Side-chain substitutions in a nanobody against a Clostridiaceae protein

The target is a putative Se/S carrier protein-like domain-containing protein from Clostridiaceae.

Target sequence: MSQQGFYVVVFDSTHHAISAEKQLKKEKIAFNVIPTPREITASCGLSIKFNAEVLGTVQKVVEQENIAVKGVYIIEKLHDRKRVTQVS

Starting nanobody, numbered sequentially along the chain: QVQLVESGGGLVQAGGSLRLSCAASGFTFPPTYAYWYRQAPGKEREWVAAISFMTGRTRYADSVKGRFTISRDNAKNTVYLQMNSLKPEDTAVYYCNVMVDTPYLRALQYWGQGTQVTVSA

Here is the predicted structure of the unmutated complex.
């Protein structure tokens, strides 16, 4: 089953979210800063949305820059509901 | 080409321990991360643990933090999950997943076949 969805990386603090945005801009990949989805309990209200194609790059950047990540989630539309799944 | 083979599952009493192994072979590009996931009957697959091949940094799901330890042996090309203080809620099929960096910006992920862990009360 192929499904449409996107990834969100959620941070421990606004400082880490801002650092991630800055570093990811250097990678020239597609992403957006969004409000953290309500389904995800987090201390930071900002998250970064991206597609599966760049998941590896996002994970490398946050690790190499020692950016504290709360988690990485996939958000999927399934029929008439939204599913939020932590994937790391 | 790429093969991931999990082993070490079985039946264990609550409070017991198991060590899962994920033997990896056939990579054309270097692995960057390994993960363990699990799926209980009737539930969605959930992430359990991650380890970076670049730094050795580990991360854990809240439900297993302090009880499980992910590690690796680069000489054997093997990833481990040491599971201590097991609970009936840990009963699931456990899957190994390895992420590989490619020159095309797109990481590839490979999955093993899974190994059953059953924790009896």
């Amino acid at each position: 089953m192929s499904q449409q969805g996107f990834y969100v990386v959620v941070f421990d603090s606004t400082h880490h979210a801002i650092s991630a945005e800055k570093q990811l801009k250097k990678e020239k990949i597609a992403f957006n800063v969004i409000p953290t989805p309500r389904e995800i309990t987090a201390s930071c209200g900002l998250s970064i949305k991206f597609n599966a194609e760049v998941l590896g790059t996002v994970q490398k950047v946050v690790e190499q820059e020692n950016i504290a990540v709360k988690g990485v989630y996939i958000i999927e539309k399934l029929h008439d509901r939204k599913r939020v799944t932590q994937v790391s | 080409q790429v093969q991931l083979v999990e082993s070490g599952g079985g039946l264990v009493q609550a409070g017991g321990s198991l060590r899962l192994s994920c033997a990896a072979s056939g990579f054309t590009f270097p692995p960057t991360y390994a993960y363990w996931y699990r799926q209980a009957p009737g539930k969605e697959r959930e992430w359990v643990a991650a380890i970076s091949f670049m730094t050795g940094r580990t991360r854990y799901a809240d439900s297993v933090k302090g009880r499980f330890t992910i590690s690796r042996d680069n000489a054997k090309n093997t990833v481990y999950l040491q599971m201590n203080s097991l609970k009936p809620e840990d009963t699931a099929v456990y899957y190994c997943n390895v992420m590989v960096d490619t020159p095309y910006l797109r990481a590839l992920q490979y999955w093993g076949q899974g190994t059953q862990v059953t924790v009896s009360a």

All structures and effects on binding are computed, not measured, and reflect how a structure prediction model judges the interface.

The first variant puts arginine in place of Met99 and valine in place of Asp101, both in the binder's CDR3, and scores far below the starting design. Met99 rests against the target's Leu55 and Gln59, while Asp101 forms a salt bridge with target Lys60. The variant cannot be placed reliably on the target. Valine cannot pair with a lysine, and arginine brings charge to a partly nonpolar site, so either could be responsible. The starting design remains the current lead.

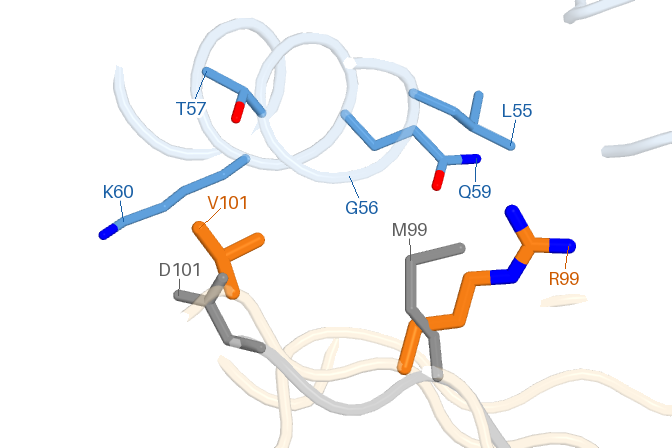
Arginine at 99 and valine at 101 near target Leu55, Gln59 and Lys60, with old side chains gray, new ones orange and target residues blue. These views use one predicted model apiece and draw its polar contacts as dashes; only those that persist from model to model count as bonds in the text.

With tyrosine in place of Ser52 in CDR2, predicted affinity falls. The serine's hydroxyl makes a hydrogen bond to target Glu63. Tyrosine also has a hydroxyl, but carries it at the far end of a bulky ring, probably out of position for the same bond. The model leaves this variant's docking uncertain.

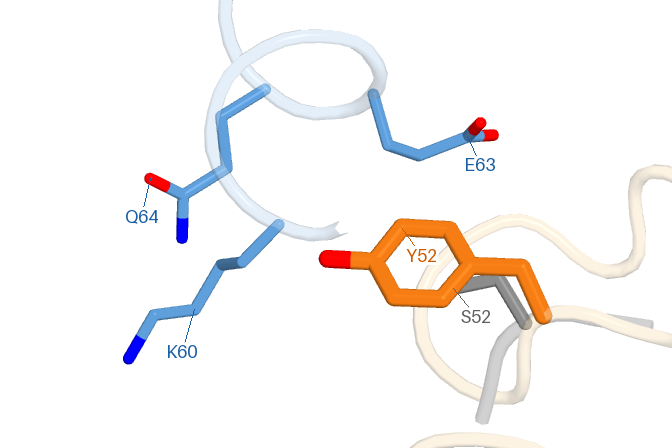
Tyrosine in place of Ser52, with target Lys60, Glu63 and Gln64.

Asparagine in place of Thr55 in CDR2, together with arginine in place of Met99, gives a large predicted loss. The binder's Thr55 lies against target Glu63 and hydrogen-bonds to it, and no dependable complex emerges to show whether asparagine could do likewise. Arginine at 99 is shared with the first variant, which casts suspicion on it, although neither variant tests it alone.

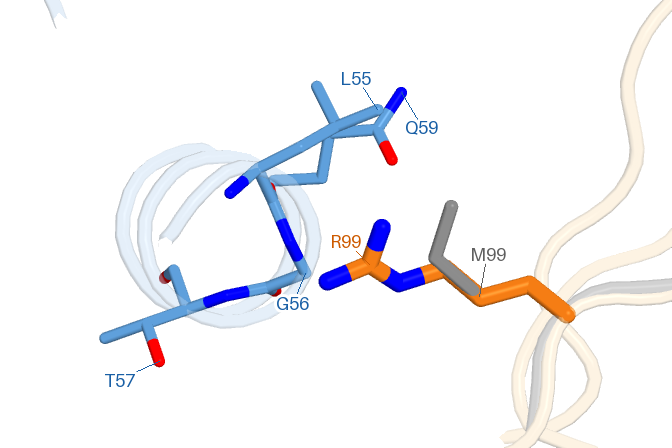
Arginine in place of Met99, laid onto the earlier design's pose, near target Leu55, Gly56, Thr57 and Gln59.

Glutamate in place of Tyr33 in CDR1 comes out far behind in the prediction. The tyrosine leans on target Gln59 and makes hydrogen bonds to that residue's backbone and to target Glu63. The variant has no well-defined position on the target, but a plausible reading is that it both removes a useful ring and sets a negative charge beside Glu63.

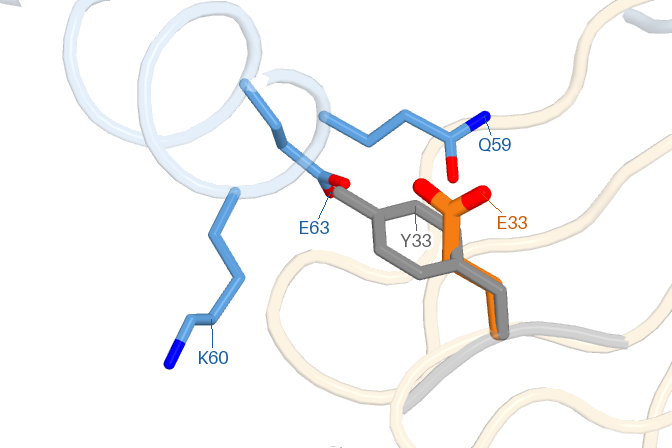
Glutamate in place of Tyr33, laid onto the earlier design's pose, near target Gln59, Lys60 and Glu63.

Tryptophan in place of Tyr33 is expected to hurt, though less than glutamate. It preserves an aromatic surface, yet the model is again unsure how the proteins meet. The larger double ring may fit poorly in the space that tyrosine occupies beside the target's Gln59 and Glu63.

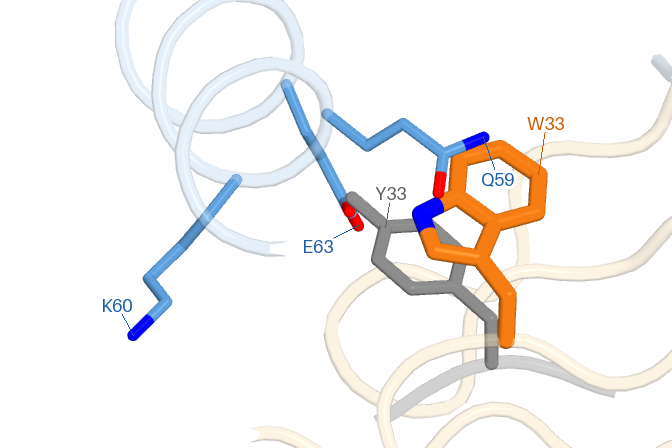
Tryptophan in place of Tyr33, with target Gln59, Lys60 and Glu63.

A variant with aspartate in place of Leu105 and leucine in place of Ala107, both in CDR3, scores far below the current lead. The original residues only graze the target, Leu105 at Glu53 and Thr57, and Ala107 at Glu53 and Gly56. Such light contacts do not explain so large a change, and the new arrangement is unresolved. Aspartate might be repelled by target Glu53, or leucine might need more room than the alanine site offers.

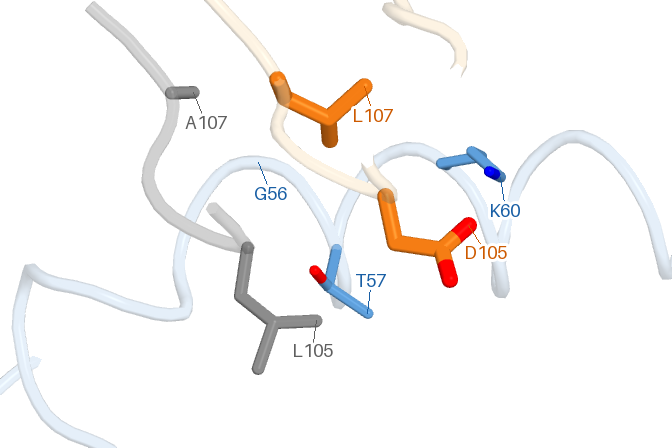
Aspartate at 105 and leucine at 107, with target Gly56, Thr57 and Lys60.

Valine in place of Tyr35, at the end of CDR1, brings a steep fall in predicted affinity. Tyr35 links separate parts of the target, hydrogen-bonding to Gln59 in a helix while resting on Ser88 in a strand. Valine is short and has no polar group, so it can presumably do neither job, and the model finds no convincing fit for the variant.

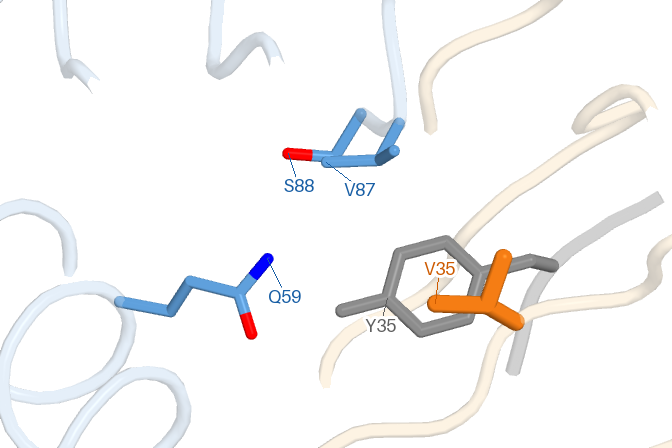
Valine in place of Tyr35, with target Gln59, Val87 and Ser88.

Aspartate in place of Tyr33 produces a large predicted loss. As with glutamate, no trustworthy complex results. Both acids give up the ring's contact with target Gln59 and bring a carboxylate toward target Glu63, which suggests that adjusting the length of an acidic side chain does not address the mismatch.

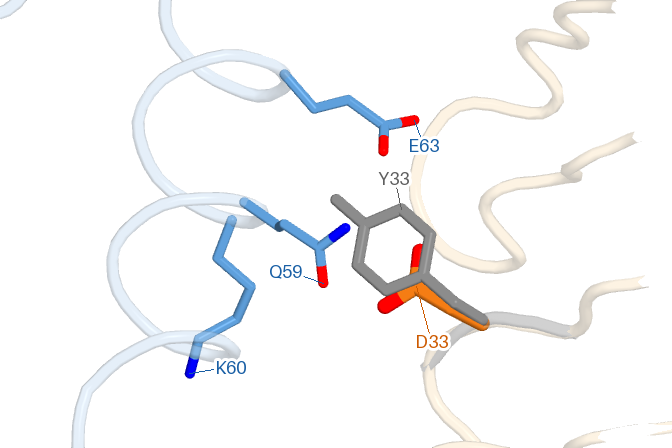
Aspartate in place of Tyr33, laid onto the earlier design's pose, near target Gln59, Lys60 and Glu63.

Tryptophan in place of Tyr35, combined with phenylalanine in place of Arg59 in CDR2, is expected to hurt badly. Tryptophan lacks the tyrosine's hydroxyl and is wider, which could disturb the contacts with target Gln59 and Ser88. Phenylalanine cannot reproduce the hydrogen bond from the binder's Arg59 to the backbone of target Lys70. The docking is uncertain, and this variant cannot divide the effect between the two.

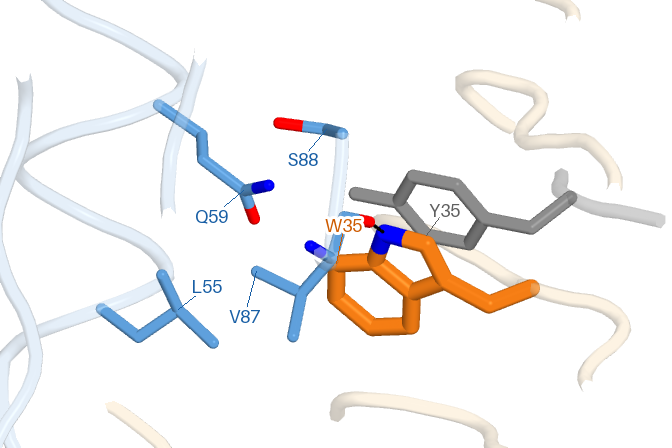
Tryptophan in place of Tyr35, with target Leu55, Gln59, Val87 and Ser88.

Leucine in place of Thr32 in CDR1 and threonine in place of Leu105 together score above the starting design. Thr32 has no consistent contact, whereas leucine lies against target Lys60, whose long hydrocarbon stem suits a nonpolar neighbor. Thr105 settles against target Val54, where the leucine only brushed Glu53 and Thr57. Elsewhere, the binder's Met54 gains contact with target Gln64, its Tyr33 loses the hydrogen bond to the Gln59 backbone, and its Glu44 no longer presses against target Arg83. Either substitution may supply the gain, and both are carried forward in what is now the current lead.

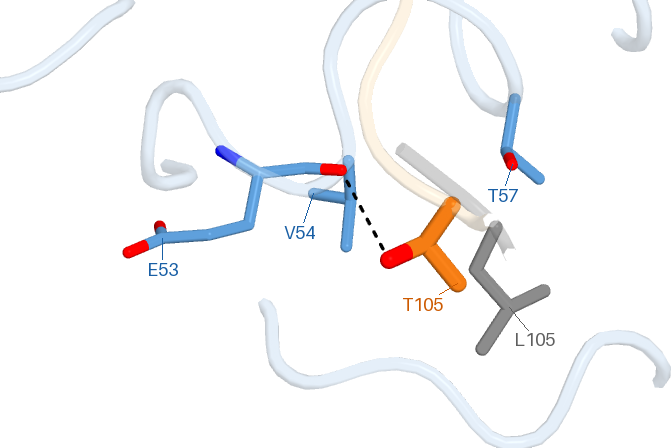
Threonine in place of Leu105, with target Glu53, Val54 and Thr57.

Phenylalanine in place of Tyr33 comes out far ahead in the prediction. The ring still lies against target Gln59 and Glu63, but the hydrogen bond to Glu63 goes with the hydroxyl, and the binder's Met99 loses its contact with Gln59. The contacts alone do not explain the gain. One possibility is that the hydroxyl costs more to strip of water than its bond repays. Read alongside the acids and tryptophan, this suggests a site suited to a single uncharged ring. Phe33 joins the current lead.

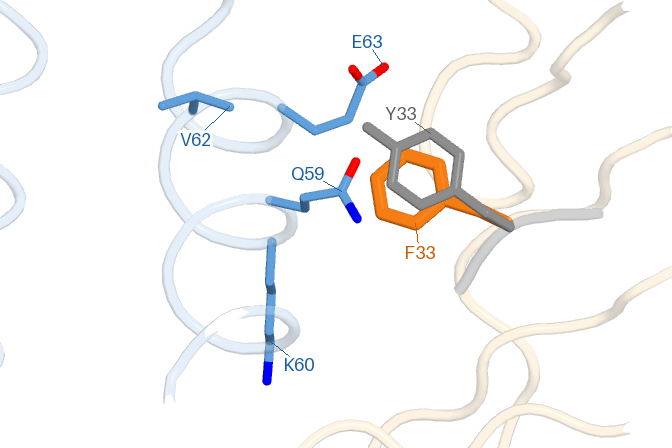
Phenylalanine in place of Tyr33, with target Gln59, Lys60, Val62 and Glu63.

With glycine in place of Thr55, the design scores below the current lead. Threonine's hydrogen bond and close contact with target Glu63 dwindle to a faint touch. The binder's Arg57 moves against Glu63 and its Glu44 regains close contact with target Arg83, but these evidently do not compensate. The position seems to benefit from a side chain that engages Glu63, and glycine may also loosen the loop.

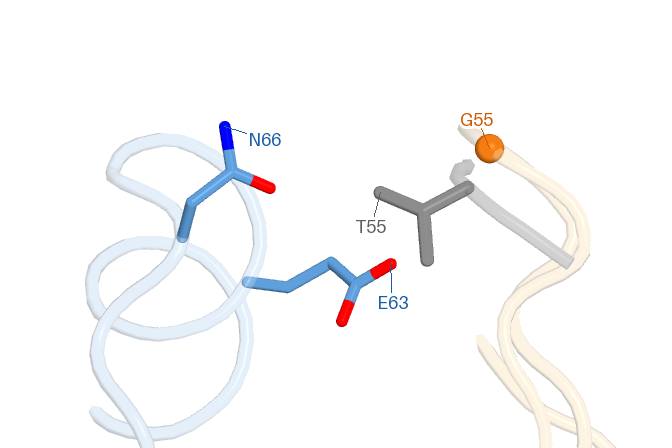
Glycine in place of Thr55, with target Glu63 and Asn66.

Glutamine in place of Met99 yields a predicted gain. Methionine by now touches only target Leu55, and glutamine exchanges that contact for a hydrogen bond to target Gln59. The binder's Thr105 also gains backbone-to-backbone hydrogen bonds with target Gly56 and Thr57, and its Arg59 comes to rest on target Val69. A neutral amide of about methionine's length may help seat CDR3 against the helix, without the charge and extra reach of arginine. Gln99 is kept in the current lead.

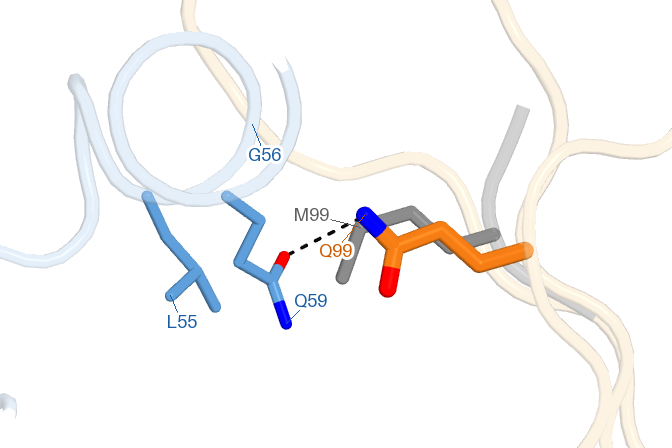
Glutamine in place of Met99, with target Leu55, Gly56 and Gln59.

Predicted affinity drops sharply with glutamate in place of Tyr35 and glycine in place of Arg57 in CDR2. Glutamate removes the ring that reaches toward target Gln59 and Ser88, while glycine removes Arg57's salt bridge with target Glu63 and its hydrogen bond to target Asn66. The model cannot settle on a complex. The earlier valine variant shows that replacing Tyr35 can be costly by itself, so the importance of Arg57 remains open.

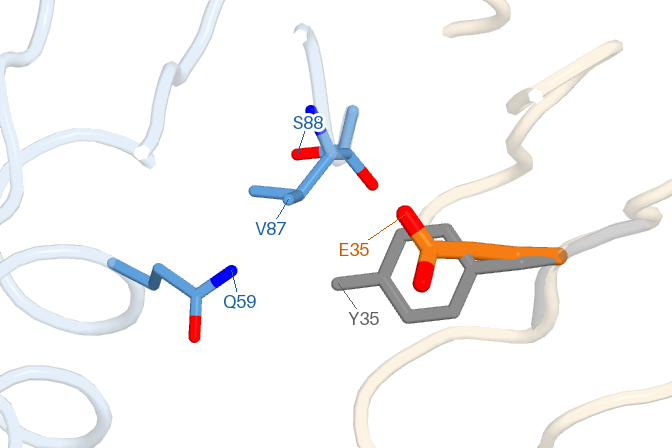
Glutamate in place of Tyr35, laid onto the earlier design's pose, near target Gln59, Val87 and Ser88.

Histidine in place of Thr55 scores about level with the current lead. It lies against target Glu63 and Asn66, and its hydrogen bonds with Glu63 now involve backbone atoms. The binder's Leu32 and Met54 gain contacts with Glu63, and its Arg57 bonds to the Asn66 backbone. However, Arg57 loses its salt bridge with Glu63, and the binder's Arg59 loses a hydrogen bond to the backbone of target Ser88. These changes appear to cancel, and threonine stays.

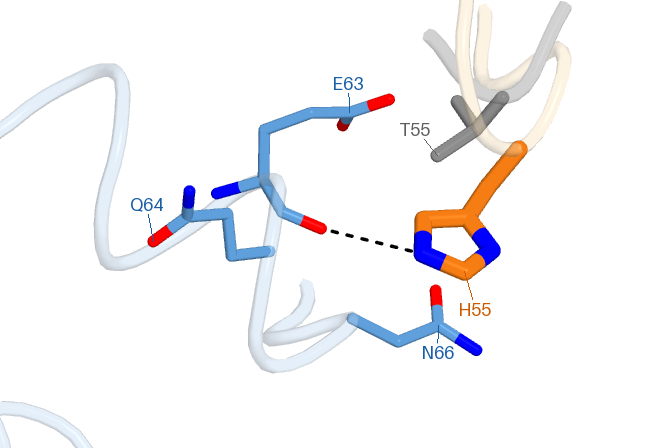
Histidine in place of Thr55, with target Glu63, Gln64 and Asn66.

Serine in place of Thr55, paired with isoleucine in place of Arg106 in CDR3, leaves predicted affinity essentially unchanged. Serine keeps the hydrogen bond to target Glu63, though not threonine's snug contact. Isoleucine, like arginine, lies against target Glu53 and shares a backbone-to-backbone hydrogen bond with it, an interaction that needs no positive charge. The preserved bonds probably explain the tolerance, and neither substitution is adopted.

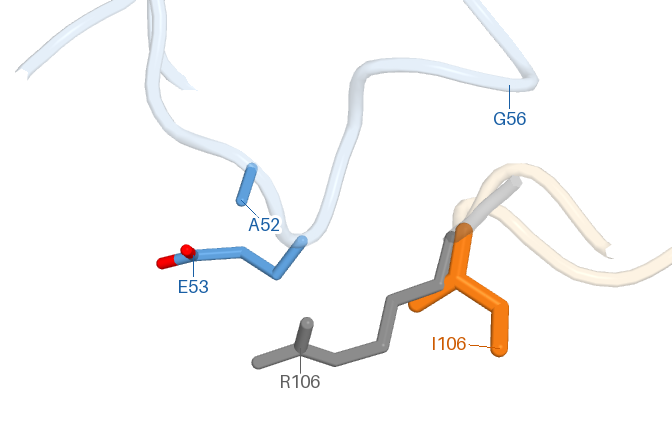
Isoleucine in place of Arg106, with target Ala52, Glu53 and Gly56.

Phenylalanine in place of Arg59, this time alone, comes out far behind the current lead in the prediction. The binder's arginine rests on target Val69 and hydrogen-bonds to the backbone of target Ser88. Phenylalanine offers nonpolar surface but no hydrogen-bond donor in its side chain, and the variant's placement becomes unreliable. The site probably needs a long, flexible residue with a polar tip, which may also account for part of the loss when this substitution accompanied tryptophan at 35.

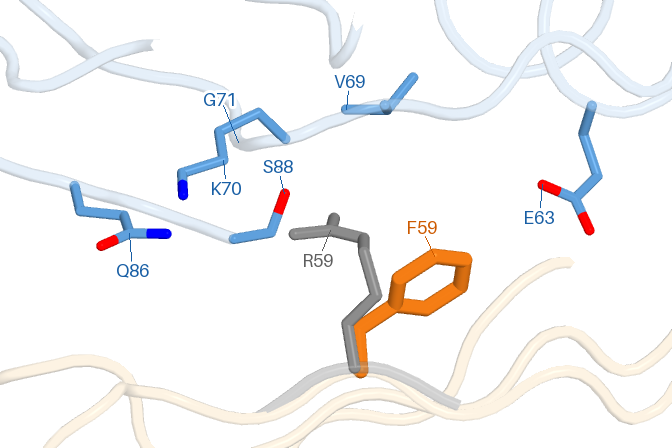
Phenylalanine in place of Arg59, laid onto the earlier design's pose, near target Val69, Lys70 and Ser88.

The best design overall carries Leu32, Phe33, Gln99 and Thr105. It scores far above the starting nanobody, and its interface is predicted with confidence.

Final sequence: QVQLVESGGGLVQAGGSLRLSCAASGFTFPPLFAYWYRQAPGKEREWVAAISFMTGRTRYADSVKGRFTISRDNAKNTVYLQMNSLKPEDTAVYYCNVQVDTPYTRALQYWGQGTQVTVSA

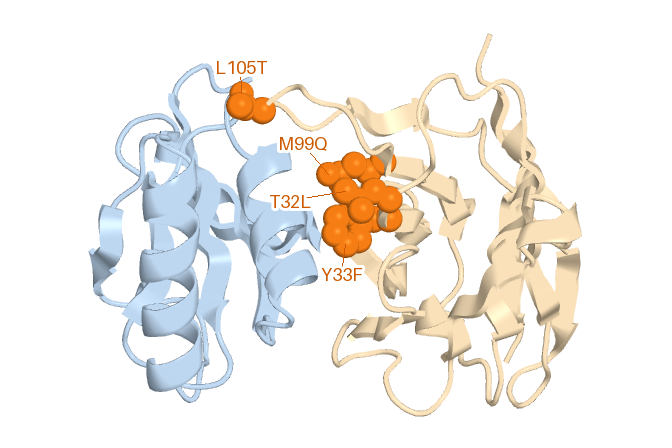
The final complex, with the target pale blue, the binder pale orange and the side chains that differ from the start as orange spheres.

The predictions favor a binder that surrounds the target helix bearing Gln59, Lys60 and Glu63. They prefer phenylalanine at binder position 33, against Gln59 and Glu63, with Tyr35 and Gln99 hydrogen-bonding to Gln59. Target Glu63 is met by the small hydroxyl side chains of Ser52 and Thr55 and by the charge of Arg57, although position 55 also accepts histidine and, in a paired substitution, serine. Target Lys60 is met by nonpolar Leu32 and acidic Asp101, neither tested alone. In CDR3, Thr105 and Arg106 bond through their backbones to the start of the helix and the loop before it, and the side chain at 106 appears replaceable.

Beside the helix, the binder's Arg59 reaches target Val69 and the Ser88 backbone. The framework residues Tyr37, Trp47 and Glu44, never varied here, hold the target strand from Arg83 to Ser88 through a backbone hydrogen bond, aromatic contact and a salt bridge, respectively.

The predictions disfavor acids or tryptophan at binder position 33, valine at 35, tyrosine at 52, glycine at 55 and phenylalanine at 59. Arginine at 99, tryptophan or glutamate at 35, and aspartate at 105 with leucine at 107 are also suspect, though they appear only in paired substitutions.